The target is serine 3-dehydrogenase from Bacteroidota, in a stretch that may be only one domain of the protein.

Target sequence: MKKAIIVGTTSGIGKGLAELLVEKQYQVGITGRRTERLEALTAQKPDFYISRTFDVTDTKETSDKLDALTAELGGLDLLIICSGTGDENNGLEFAVTISRQ
Starting binder, the first parent: GRPFHETIRIYDYADGEVYFVEFDADEEEVEFEIVDSDGERLRFVYRRLSPRTGSLELEDSDGDSLRATFPLRRRR

Modelled complex:
């Protein structure tokens, strides 16, 4: 089973991506600041989602939490970051696993 | 005035490839593609269905497709 993490899944496009990947049989780690929305999405397909609430203003904490979520999924094939104008994405982009090897 | 748009950044983590996809959600239609760590192509088509509703279609290499609809965030 392929594994994805989507950051920003409480937004429109991120939510749509999560739903489509689950329909393609991905196990999907969903993240965001809105716990209620994460729980609602997880409840639709609880065998396919793992949810974690992130505060993306701390880039070190975000990196550690992405690593932990990857370990919980058992691997990672895709990391997708969704943002909109005015979202606080800059810290997350800096903490992104681009430098991960 | 600043346009409304969504930015999608896609990272292929397993083999170190990183994908960035950025488009303006006010576009009527945007196609983009990602390739996962196994080489499978995931082709997406974003469509703007109304000022407040967007859709994504996902098509695999065999032509099977799935569709999701979602609200669009508006900044004014």
């Amino acid at each position: 089973m392929k594994k994805a993490i989507i950051v920003g899944t409480t937004s429109g496009i991120g939510k749509g991506l999560a739903e489509l990947l689950v329909e393609k049989q991905y196990q999907v780690g969903i993240t965001g600041r809105r716990t209620e929305r994460l729980e609602a999405l997880t409840a639709q397909k609880p065998d396919f989602y793992i949810s974690r609430t992130f505060d993306v203003t701390d880039t070190k904490e975000t990196s550690d939490k992405l690593d932990a979520l990857t370990a919980e999924l058992g691997g990672l094939d895709l990391l997708i970051i969704c943002s909109g104008t005015g979202d606080e994405n800059n810290g997350l982009e800096f903490a992104v696993t681009i430098s991960r090897q | 005035g600043r346009p409304f748009h969504e930015t999608i950044r896609i990272y292929d983590y397993a083999d170190g490839e990183v994908y960035f996809v950025e488009f303006d959600a006010d576009e009527e239609e945007v196609e983009f593609e990602i390739v996962d760590s196994d080489g499978e192509r995931l082709r997406f088509v974003y469509r703007r269905l109304s000022p407040r509703t967007g859709s994504l279609e996902l098509e695999d290499s065999d032509g099977d497709s799935l569709r999701a609809t979602f609200p669009l965030r508006r900044r004014r």

The structures here are computed, and so is every effect on binding, which was judged from how a structure prediction model scored the interface; nothing was measured.

The first step made two substitutions in the binder's first strand, Asp12 to Gln and Tyr13 to Phe. Their combined predicted affinity exceeded that of the parent, so both were kept. Asp12 had no steady partner, whereas Gln12 lay against the target's Leu78. Tyr13 had touched Leu76 and Arg100 and hydrogen-bonded to Arg100. Phe13 gave up that bond but settled over Leu76, Asp77, Leu79 and Ser99, with its backbone paired to Asp77. A less polar ring probably suits this mostly greasy patch, though the pair was not separated.

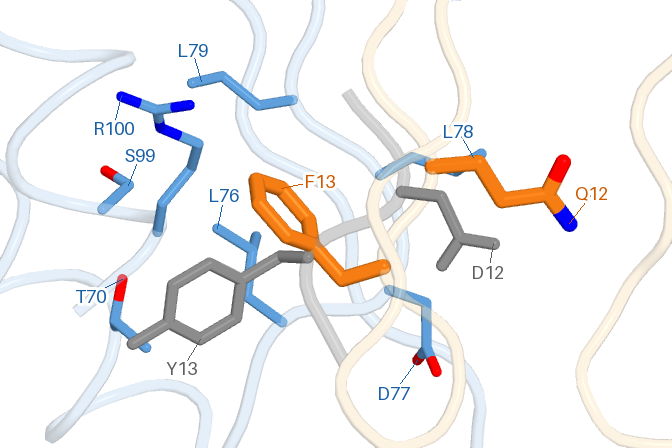
Close-up of Tyr13 to Phe and Asp12 to Gln, with the old side chains in gray, the new ones in orange and target residues including Leu76, Leu78, Leu79 and Arg100 in blue. In every panel, a dashed line is a polar contact in that particular model; the description keeps to bonds found in a majority of the models.

Next came Phe20 to Tyr in the second strand and Leu56 to Phe in the fifth. When it came to this pair, predicted binding to the target got better, and the new parent carried both. Residue 20 touched nothing on the target before or after. Leu56 had rested on Gly16 and Leu17 of a target helix; Phe56 reached Ile13, Leu17 and Leu20. The larger ring probably covers more of that oily helix face, but a share for Tyr20 cannot be excluded.

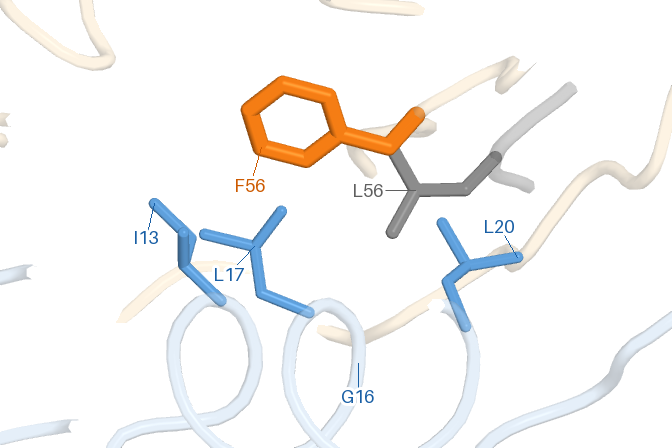
Close-up of Leu56 to Phe, with the target's Ile13, Gly16, Leu17 and Leu20.

The third step was a single substitution in the third strand, Asp36 to Glu. After it, the binder was predicted to show a gain in affinity over the parent, and Glu36 was carried forward. Asp36 already formed a salt bridge with the target's Lys2. Glu36 kept it and added contact and a hydrogen bond with Tyr26. The likely reason is length: the same charge on a longer side chain can serve both partners.

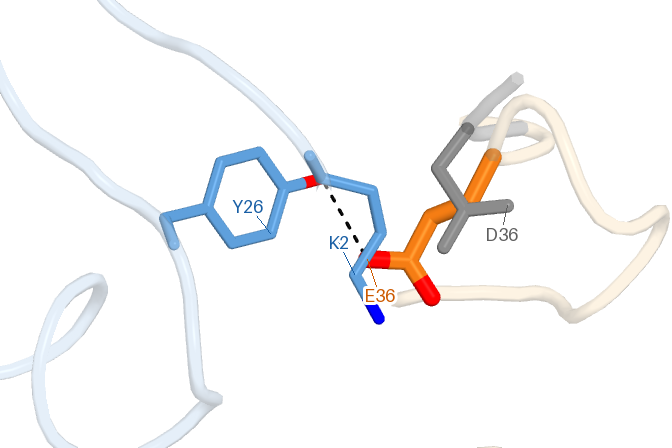
Close-up of Asp36 to Glu, with the target's Lys2 and Tyr26.

The following step paired His5 to Tyr in the first strand with Leu42 to Glu in the fourth. The verdict was probably a much worse binder, and the parent was retained. His5 had paired through its backbone with the target's Thr85; Tyr5 held no steady contact. Leu42 had sat at the margin of Leu21 and Tyr26, while Glu42 formed a salt bridge with Lys24. The binder also shifted on the target, and Glu36 lost its hydrogen bond to Tyr26. The new salt bridge evidently did not make up for these losses, but the pair leaves the blame unassigned.

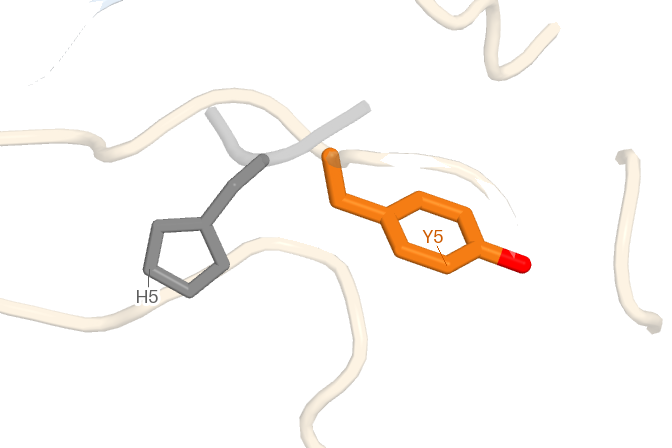
Close-up of His5 to Tyr, with the old binder laid onto the new pose and no target residue close enough to be drawn.

Ala68 to Trp, in the sixth strand, was tested alone. With the parent as the baseline, it was predicted to lower affinity for the target by a wide margin, and it was dropped. Ala68 nestled against the target's Gly16 and Leu20. Trp68 touched those and also Gly12 and Ile13, yet the backbone pairing of Ser65 with Gln101 and the hydrogen bond from Arg9 to Ser83 disappeared. A side chain this large was probably too bulky for a close-fitting spot.

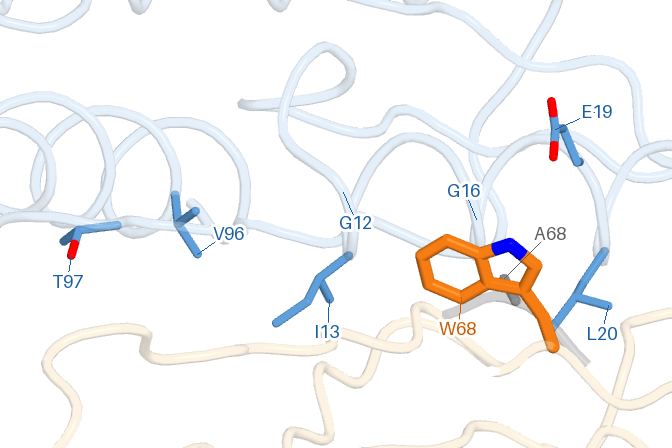
Close-up of Ala68 to Trp, with target residues including Gly12, Ile13, Gly16 and Leu20.

Phe13 to Tyr and Leu66 to His were then tried together. The predicted affinity they conferred trailed that of the parent, which stayed in place. Tyr13 kept its backbone pairing with Asp77 and gained contacts, including a hydrogen bond to the backbone of Ala95. Leu66, in the sixth strand, had covered Glu23, Lys24 and Arg100; His66 kept only Glu23. Ser65 also lost its hold on Gln101. The smaller footprint at 66 may have outweighed the gains at 13, though the two were not tested apart.

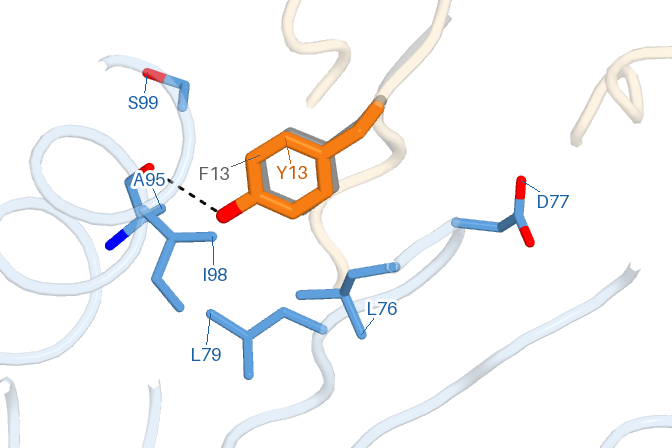
Close-up of Phe13 to Tyr, with the old binder laid onto the new pose and target residues including Leu76, Leu79, Ala95 and Ser99.

At the neighboring position, the substitution was Ser65 to Tyr. Here predicted binding to the target got worse, and serine was kept. Ser65 paired with Gln101 through its backbone and lay against it. Tyr65 had no steady contact, and Arg67 also lost its contact with Gln101. The larger side chain was probably hard to fit at this edge without disturbing the strand pairing.

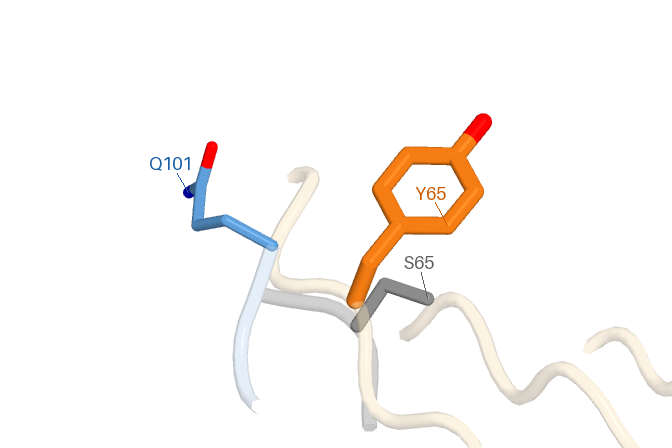
Close-up of Ser65 to Tyr, with the target's Gln101.

Another step combined Glu6 to Pro in the first strand with Arg74 to Ile in a loop near the end of the chain. After these, the binder was predicted to show a large loss in affinity relative to the parent, so neither was adopted. Glu6 had hydrogen-bonded to the target's Ser11; Pro6 rested on Ile13 instead. Residue 74 was marginal throughout, first near Asp87 and then near Leu92. The backbone pairing of His5 with Thr85 was also lost. Proline, which lacks a backbone N–H and is rigid, probably fits this strand poorly.

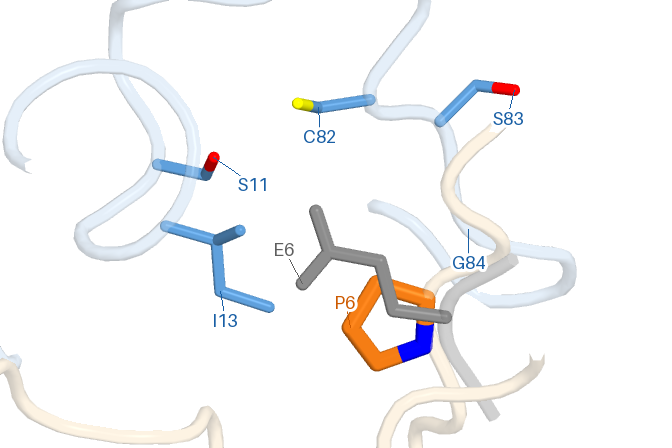
Close-up of Glu6 to Pro, with target residues including Ser11, Ile13 and Ser83.

Tyr11 to Leu, midway along the first strand, was judged probably a worse binder, and the parent stood. Both residues paired with the target's Leu79 through the backbone and touched its side chain. The differences lay elsewhere: Leu58 let go of Lys24, and Ser65 and Arg67 stopped touching Gln101. The listed contacts explain little at position 11 itself, though leucine's smaller, non-aromatic side chain may cover the strand less well.

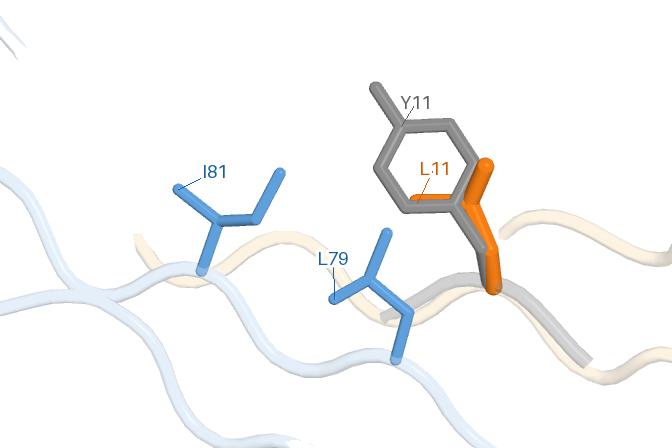
Close-up of Tyr11 to Leu, with the target's Leu79 and Ile81.

Phe70 to Leu changed a sixth-strand residue facing the target helix. Against the parent as baseline, it was predicted to lower affinity greatly, and phenylalanine remained. Phe70 covered Gly12 and Ile13; Leu70 touched both and Gly16 as well. Even so, Ser65 lost its pairing with Gln101, and Arg67 lost contact there. Losing the broad aromatic ring is a plausible cause, since local contacts were not fewer.

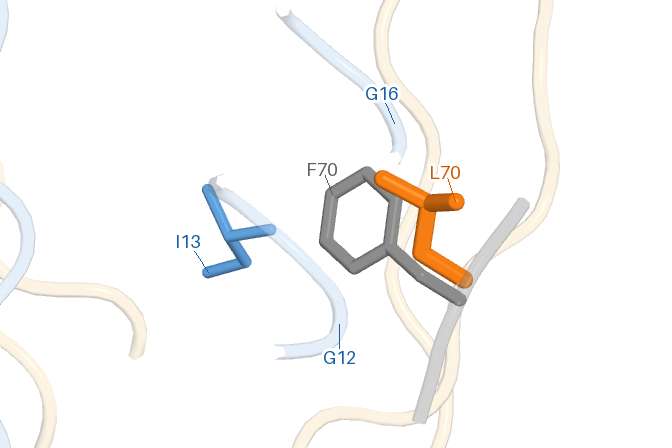
Close-up of Phe70 to Leu, with the target's Gly12, Ile13 and Gly16.

Glu6 to Phe and Ile34 to Trp came as a pair. Their predicted affinity trailed that of the parent by a wide margin, and both were discarded. Phe6 gave up the hydrogen bond to Ser11 for contact with Ile13, Ser83 and Gly84. Trp34, in the third strand, kept Ile34's contact with Leu78 and added a hydrogen bond to Tyr26. Arg9 lost its hydrogen bond to Ser83. Removing a charged, polar group beside Ser11 may have hurt, but the contacts do not account for so large a drop.

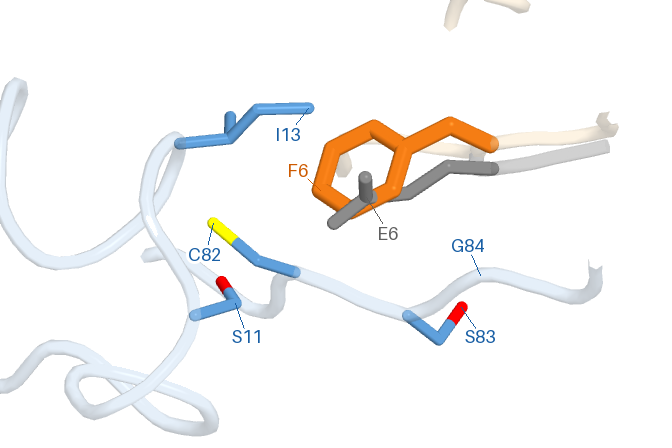
Close-up of Glu6 to Phe, with target residues including Ser11, Ile13, Ser83 and Gly84.

For Leu42 to Ile, predicted binding got worse, and leucine was retained. Leu42 grazed Leu21 and Tyr26, whereas Ile42 came near only Tyr26. Nearby, Phe44 lost its contact with Leu17. Both side chains are hydrophobic and equal in size, so the difference probably comes from shape.

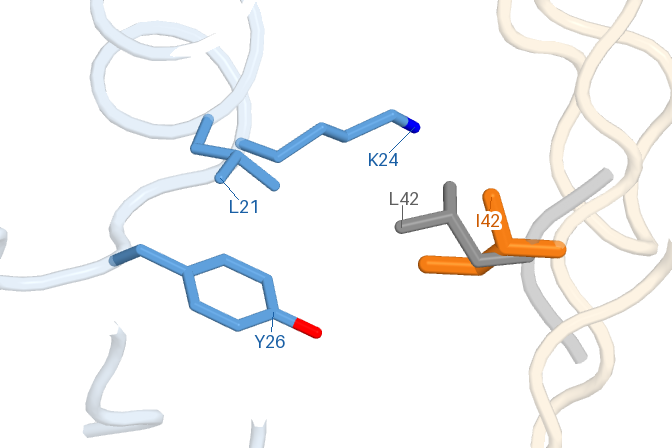
Close-up of Leu42 to Ile, with the target's Leu21, Lys24 and Tyr26.

The next pair was Ile10 to Val and Leu66 to Arg. After them, the binder was predicted to show a loss in affinity relative to the parent, which was left unchanged. Val10 still touched the target's Ile80. Arg66 lost Leu66's contacts with Glu23, Lys24 and Arg100 and placed its positive charge close to Lys24. Repulsion between like charges is the likeliest local problem, although valine's part was not isolated.

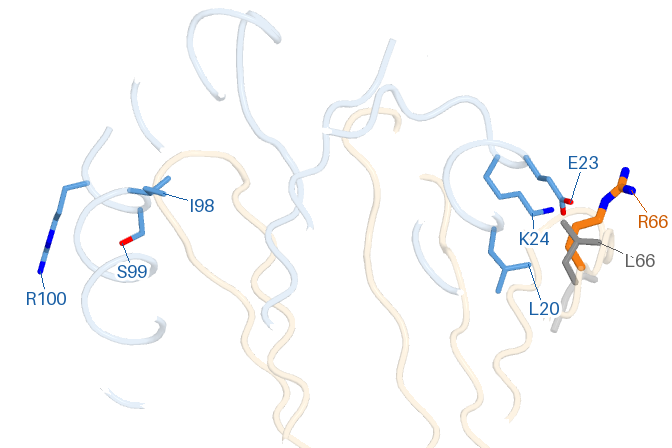
Close-up of Leu66 to Arg, with target residues including Glu23, Lys24 and Arg100.

Glu6 to Asp and Leu72 to Ile together made probably a worse binder, and the parent was kept. Asp6 retained the negative charge but lost the hydrogen bond to Ser11, touching Ile13 instead. Residue 72, in a loop, rested on Ile13 in either form. The shorter acid probably could not serve Ser11 as glutamate had, though Ile72 may have contributed.

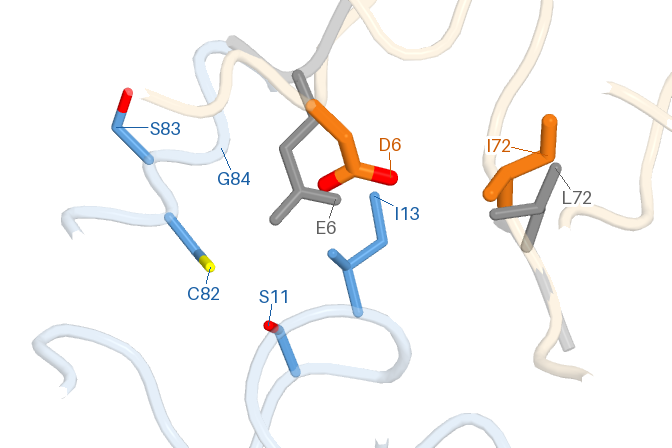
Close-up of Glu6 to Asp and Leu72 to Ile, with target residues including Ser11, Ile13 and Ser83.

Thr7 to Asn was a single substitution in the first strand. Relative to the parent, it was predicted to lower affinity for the target, so threonine stayed. The backbone pairing with Ser83 survived, but Arg9 lost its own hydrogen bond to Ser83. Asparagine's more polar side chain found no partner to repay the change; beyond that, the contacts say little.

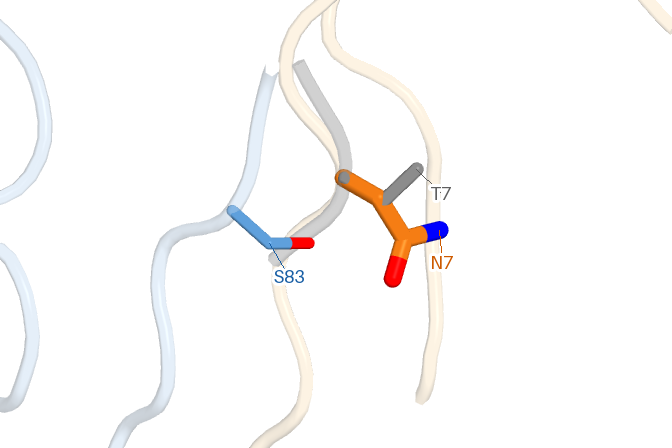
Close-up of Thr7 to Asn, with the target's Ser83.

Asp60 to Lys reversed a charge in the fifth strand. Its predicted affinity trailed far behind the parent's, and it was rejected. Asp60 formed a salt bridge with the target's Lys24; Lys60 was left only at its fringe. The binder shifted, and His5 lost its pairing with Thr85, even as Glu40 picked up a salt bridge with Lys24. Putting one positive charge opposite another probably drove the loss.

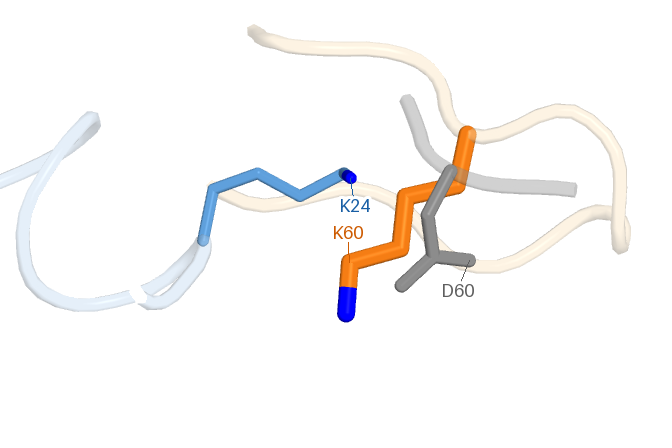
Close-up of Asp60 to Lys, with the target's Lys24.

Leu42 to Glu was then tried without any change at position 5. Predicted binding got much worse, and the parent held. Glu42 found no steady partner, the binder shifted, and both the Glu36 hydrogen bond to Tyr26 and the Ser65 pairing with Gln101 were lost. A charge probably sits badly beside Leu21 and Tyr26. This substitution alone was thus enough for a large predicted loss, although the effect of Tyr5 in the earlier pair remains unknown.

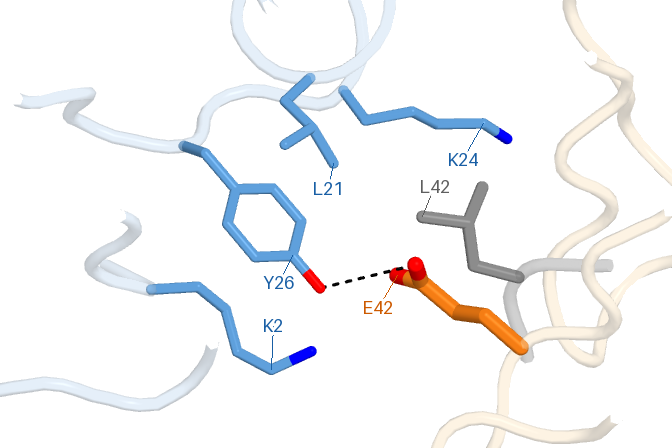
Close-up of Leu42 to Glu, with the target's Lys2, Leu21, Lys24 and Tyr26.

The best design overall was therefore the parent established by Asp36 to Glu, carrying Gln12, Phe13, Tyr20, Glu36 and Phe56. It was predicted to bind far better than the starting design.

Final binder: GRPFHETIRIYQFADGEVYYVEFDADEEEVEFEIVESDGERLRFVYRRLSPRTGSFELEDSDGDSLRATFPLRRRR

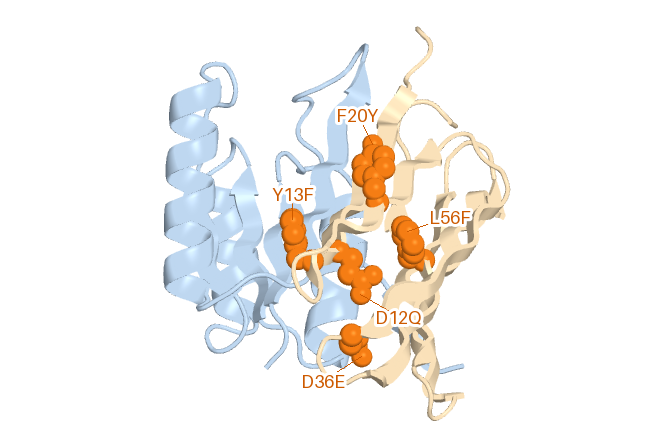
The whole final complex, with the target in pale blue, the binder in pale orange and the side chains that differ from the start as orange spheres.

The predictions favor a binder that extends the target's exposed strands and covers the helix beside them. The first strand pairs through its backbone with target residues 77 to 85, and the sixth with 97 to 101. Along these edges, Thr7, Tyr11 and Ser65 each did better than the one replacement tried. Position 6 seems to want glutamate, which can reach Ser11: proline, phenylalanine and aspartate all lost that bond and fared worse, though always alongside a second substitution. Phenylalanine looks best at 13, but both comparisons there were also paired.

Over the helix, around Ile13, Gly16, Leu17 and Leu20, the binder needs hydrophobic side chains of the right size: phenylalanine at 70, probably phenylalanine at 56, and small alanine at 68, where tryptophan was costly. Leucine suits position 42, since isoleucine was worse and glutamate much worse. At 66 leucine also seems preferable to histidine or arginine, with the caution that both came in pairs.

Charge matters at the rim. Acids suit Lys2 and Lys24, with Glu36 also reaching Tyr26 and Asp60 holding Lys24. What to avoid is positive charge facing Lys24, a charge at 42, bulk at 65 or 68, and proline in the pairing strand. Added contacts alone are a poor guide, because several substitutions gained them and were still predicted to bind less well.